# Reshaping a minibinder against a HIRAN domain

Target, a Roseobacteraceae HIRAN domain-containing protein, or possibly one domain of it: MQVLIYKTSLLRLEVNLCRDAIYLGDPLQLVQEGSDDVAAFVKLPSRLPFGIGKARKVRAGYLENHAKKLIVPALAKGGQLRVRIVEIQAGHLNSEGIDMISISVWGDPADIIPTVPLGRIVSPTVA

Starting minibinder, 80 residues: DSAKLLGEIKELYQQVKSLAFNVINSDGGDEEVRKIGKAFIAVIKKDLSEDSPPVRRQQKRALKKLKKLKKKLKKIAANQ

The site included the target's strand residues V3, R84 to Q89, S104 and W106, and loop residues such as Y6, K7, C18, I22 to D26, H92 and L93. All structures and outcomes here are computed predictions, not experimental measurements.

Each round was compared with the parent sequence, the best design up to that point. The starting design could not be placed reliably on the target.

## Round 1: I24→K

I24→K put a positive charge at a hydrophobic position in the binder's first helix, where no contacts could yet be assigned. The variant ranked worse and was dropped. Its placement remained uncertain, leaving no structural explanation.

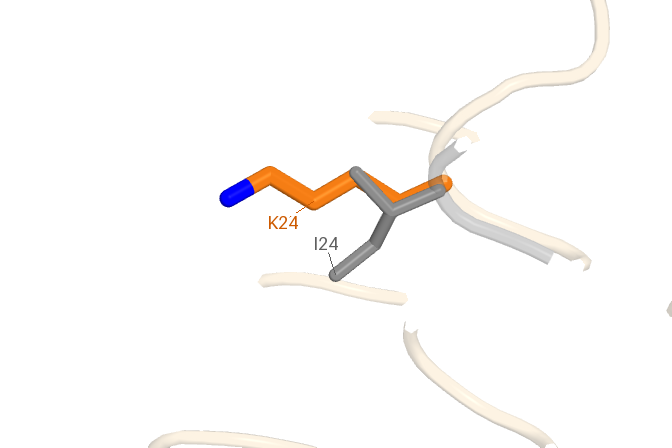
I24→K, with the old binder overlaid on the new pose and no target residue near enough to draw; close-ups show old side chains gray, new ones orange and target residues blue. In every panel, a dashed line is a polar contact in that particular model; the discussion ignores those that don't recur across predictions.

## Round 2: F21→I/K45→A

F21→I/K45→A removed an aromatic ring from helix 1 and a charge from helix 2, neither with a known partner. The pair was predicted to be damaging and was discarded. No dependable pose emerged to show why.

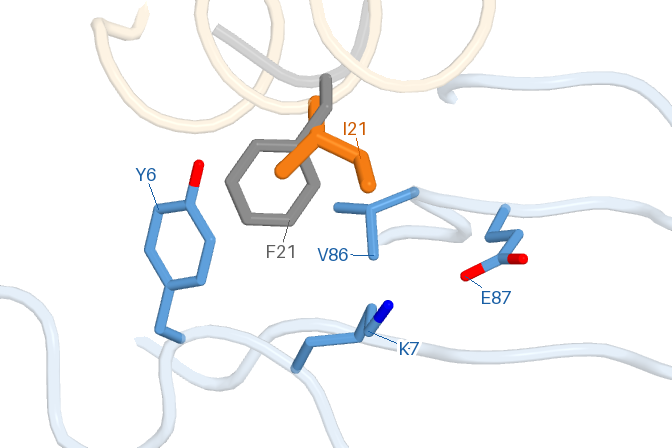
F21→I with target Y6, K7, V86 and E87.

## Round 3: D27→Y/R34→Q

D27→Y/R34→Q neutralized a loop residue and a helix 2 residue, again with no established contacts. This was a poorer predicted binder, still lacking a reliable position, so the starting sequence remained the parent.

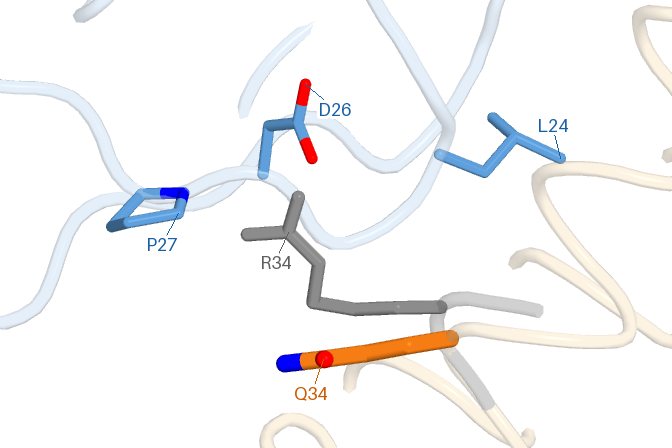
R34→Q with target L24, D26 and P27.

## Round 4: G29→S

G29→S added a small polar side chain to the loop after helix 1, whose contacts were still undefined. The design ranked better and became the parent sequence. It now had a credible pose, with S29 grazing target R84. So faint a contact explains little; replacing flexible glycine may instead have steadied the loop.

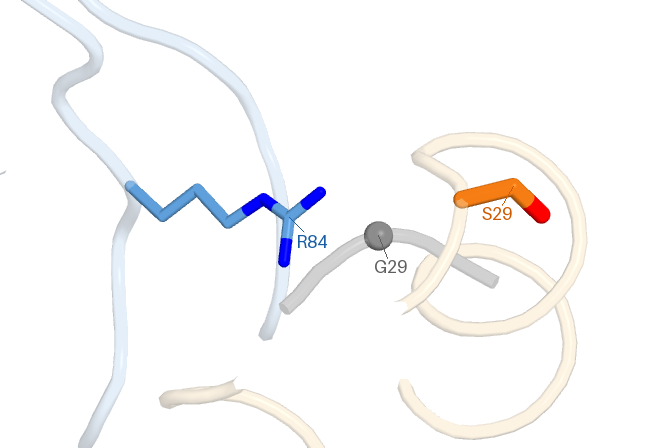
G29→S near target R84, with the old binder overlaid on the new pose.

## Round 5: I41→Q/S49→G

I41→Q/S49→G changed a helix 2 residue resting on target Y23 and a loop residue brushing target H92. The combination was predicted to be advantageous and was kept.

Both contacts persisted, while binder R34 lost a salt bridge to target D26. Glutamine can both pack and hydrogen-bond, which may suit an exposed target loop, but neither replacement was tried alone.

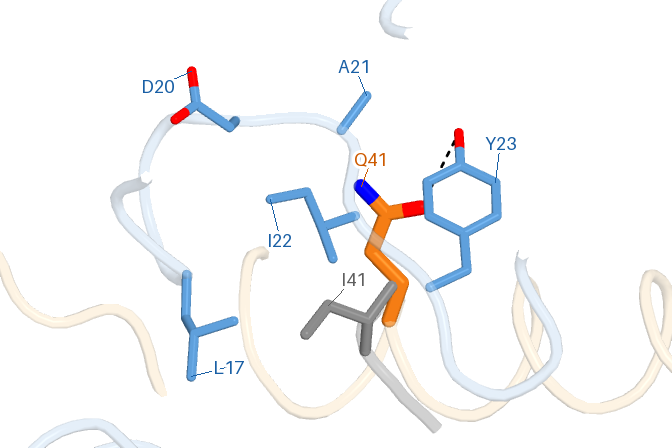
I41→Q with target L17, D20, A21, I22 and Y23.

## Round 6: S29→N

S29→N enlarged the loop residue that skimmed target R84. The variant ranked lower, and serine stayed. N29 had no consistent partner; binder D27 gained a salt bridge to target R82, but binder E50 left target H92. The loop change may have shifted the binder's overall seating.

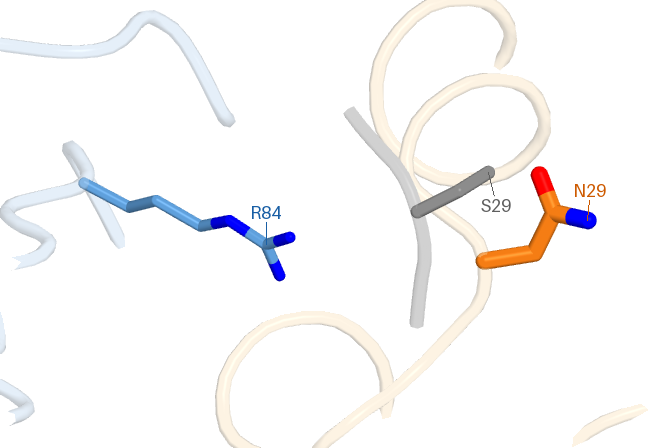
S29→N beside target R84.

## Round 7: K17→R/E50→P

Before K17→R/E50→P, the helix 1 lysine lay against target E87 and Q89, forming a salt bridge with E87, and the loop glutamate touched target C18 and H92. The new design was expected to be a stronger binder and was carried forward.

Those contacts all survived, and binder F40 now reached target I88. Arginine's broad charged group may pair better with E87, or proline may stiffen the loop; the two effects could not be separated.

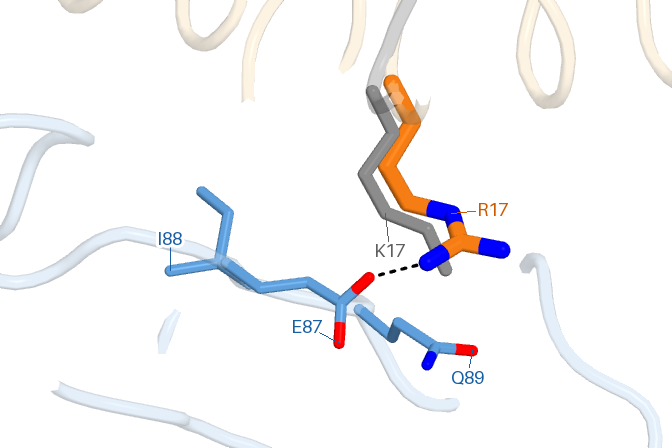
K17→R with target E87, I88 and Q89.

## Round 8: I24→T/N25→F

I24→T/N25→F altered neighbors in helix 1. Binder I24 had packed against target G25, R84 and V86, with a backbone hydrogen bond to R84. Binder N25 had touched target V86 and hydrogen-bonded to S104, W106 and the backbone of Y6. The pair ranked higher and entered the parent sequence.

T24 now met target L24 and V86, while F25 lay against target V3, Y6, S104 and W106. Binder S26 lost backbone hydrogen bonds to target R82 and R84, and binder D27 left W106. Burying a ring on this partly aromatic patch plausibly outweighed the lost polar bonds, though threonine may have contributed.

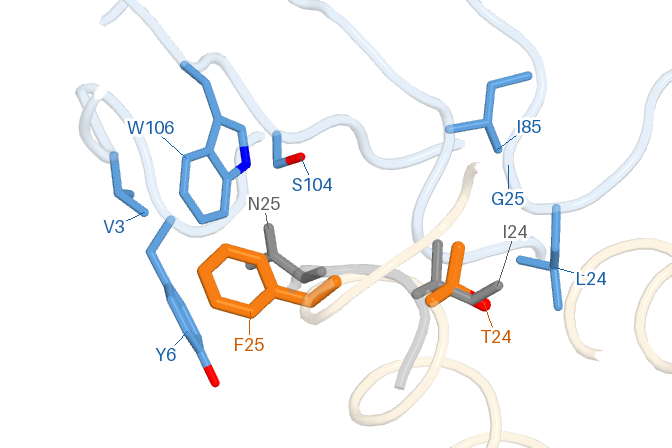
N25→F and I24→T with target V3, Y6, L24, G25, I85, S104 and W106.

## Round 9: F25→M/R34→Y

F25→M/R34→Y replaced the ring on target V3, Y6, S104 and W106, and an arginine that hydrogen-bonded to target G25's backbone and again paired with D26. The result ranked worse and was set aside.

M25 touched target Y6, V86 and S104 but missed V3 and W106. Y34 kept the backbone bond and packed on G25, but could not form the salt bridge. Either loss may have mattered, despite a new bridge between binder D30 and target R84.

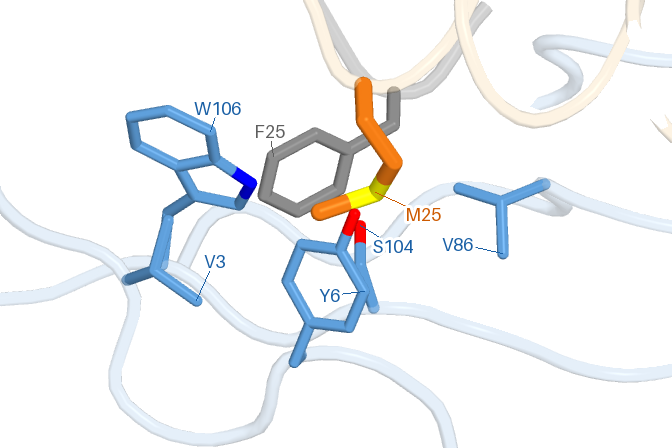
F25→M with target V3, Y6, V86, S104 and W106.

## Round 10: T24→F

T24→F placed a ring where the binder's threonine touched target L24 and V86. This was a better predicted binder and became the parent. F24 lay against target L24 and G25. Glycine leaves its backbone exposed, so a flat ring probably covered this loop better than threonine could.

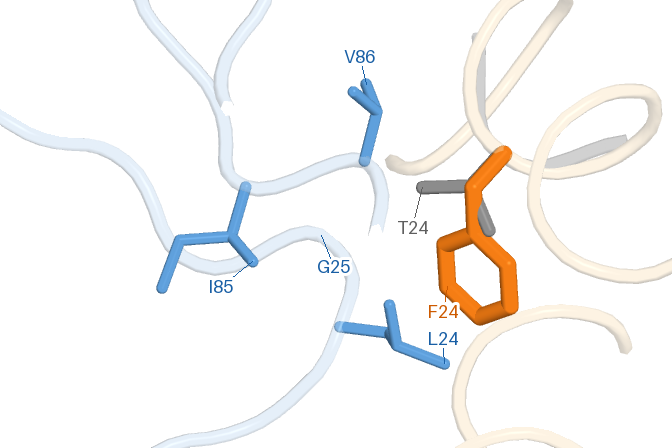
T24→F with target L24, G25, I85 and V86.

## Round 11: S29→N

S29→N was tried on the updated parent, where serine still grazed target R84. It was again predicted to be damaging and was rejected. This time N29 did pack against R84, so added contact did not explain the ranking; the loop itself may prefer serine.

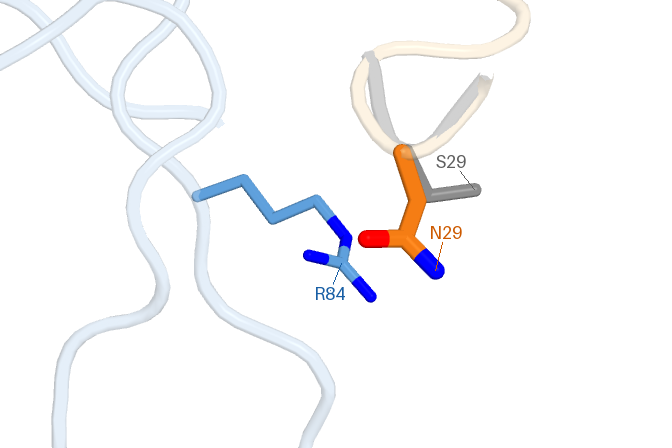
S29→N next to target R84.

## Round 12: K10→F/A20→L

K10→F/A20→L changed two helix 1 residues with only marginal contacts, K10 to target H92 and L93, and A20 to target L24 and V86. The pair was predicted to be tolerated, ranking about level with the parent, and was not adopted.

F10 only brushed L93, while L20 packed against target L24. Binder Y13 and K45 lost hydrogen bonds to the backbones of target A90 and D20, respectively, perhaps offsetting the new packing.

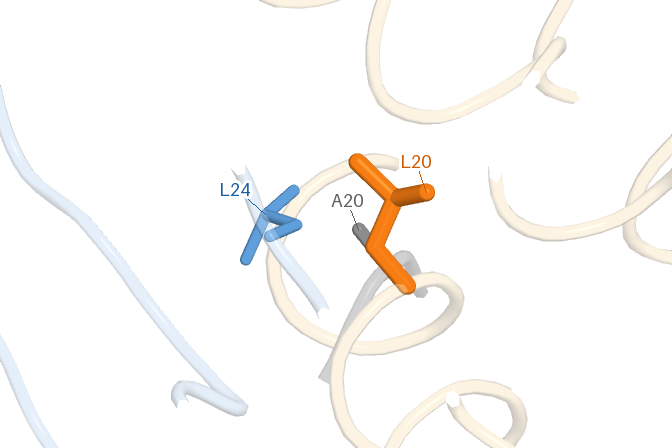
A20→L beside target L24.

## Round 13: A20→L/S29→N

A20→L/S29→N combined replacements at the binder's light contacts with target L24 and V86, and with R84. The design was expected to be a weaker binder and was dropped. L20 again packed against target L24, and N29 merely skimmed R84. Asparagine alone had lowered this parent's rank, making it the likelier cause.

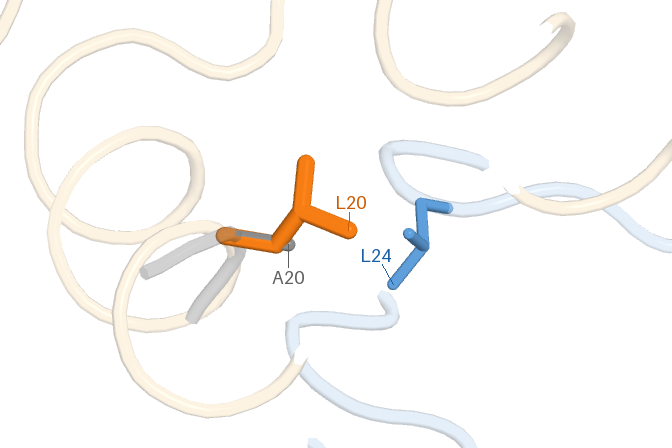
A20→L with target L24.

## Round 14: F21→I/K45→I

F21→I/K45→I replaced a ring resting on target K7 and V86, and a lysine that touched target C18 and hydrogen-bonded to the backbone of D20. The variant ranked far worse and was discarded.

I21 met target Y6, K7 and E87 but not V86, and I45 kept only C18. Binder N22 gained a hydrogen bond to target Y6, but binder R34 stopped packing on target G25, and Q41 lost its bond to target L24's backbone. Shorter side chains may have unsettled both helices, although neither replacement could be singled out.

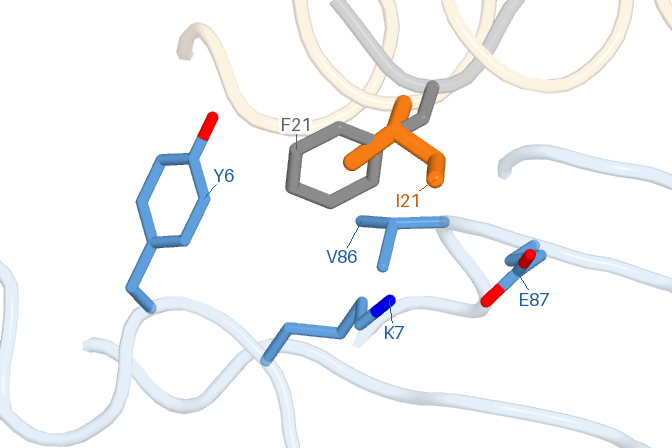
F21→I among target Y6, K7, V86 and E87.

## Round 15: K10→F/K70→L

K10→F/K70→L removed two binder lysines, one grazing target H92 and L93, the other in helix 3 with no lasting target contact. The design ranked better and was retained.

F10 just brushed L93, L70 stayed off the target, and the same two hydrogen bonds vanished as in round 12. The contacts did not account for the gain.

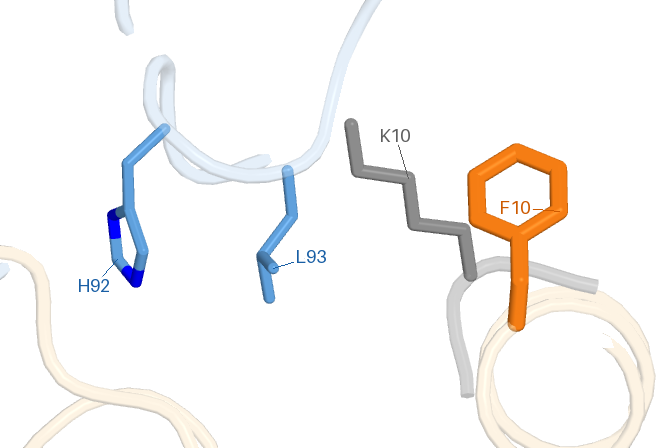
K10→F with target H92 and L93.

## Round 16: R17→G

R17→G removed the side chain that packed against target E87 and Q89 and formed the E87 salt bridge. This was a far poorer predicted binder, so arginine stayed.

G17 only grazed target V86. Binder F21 lost target K7, and F25 lost V3 and Y6. New contacts from binder Y13, F21 and D30 to target Q89, S104 and R84, respectively, did not compensate. The arginine probably anchored helix 1, though glycine may also have destabilized the helix itself.

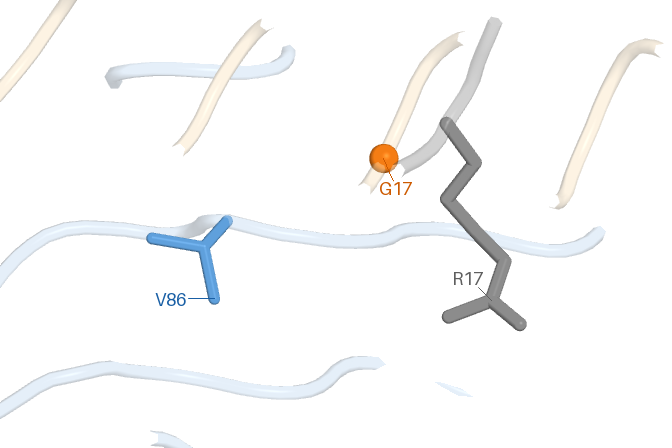
R17→G near target V86, with the old binder overlaid on the new pose.

## The final design

The best design came from round 15: DSAKLLGEIFELYQQVRSLAFNVFFSDGSDEEVRKIGKAFQAVIKKDLGPDSPPVRRQQKRALKKLKKLLKKLKKIAANQ

It carried K10→F/K17→R/I24→F/N25→F/G29→S/I41→Q/S49→G/E50→P/K70→L, ranked far better than the start, and had a confidently predicted interface.

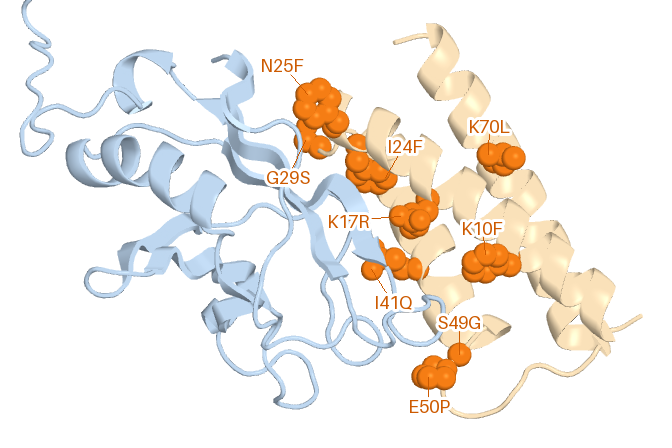
The final complex, with the target pale blue, the binder pale orange and side chains differing from the start as orange spheres.

## What this target wants

On helix 1, the predictions favored arginine at binder position 17, facing target E87, followed by three aromatic rings: F21 on target Y6, K7 and V86, F24 on target L24 and G25, and F25 on target V3, Y6, S104 and W106. Single replacements supported positions 17 and 24 most directly.

On helix 2, the favored model used long polar side chains. Binder R34 paired with target D26, K38 and Q41 packed against target Y23, Q41 hydrogen-bonded to the backbones of target I22 and L24, and K45 touched target C18. Nearby, binder Y13, I44 and L48 covered target L93, and P50 met target C18 and H92.

The predictions preferred serine to glycine or asparagine at binder position 29, and strongly disfavored glycine at 17. Paired replacements also argued against giving up the rings at 21 and 25 or the positive side chains at 34 and 45, though their individual contributions remained unresolved.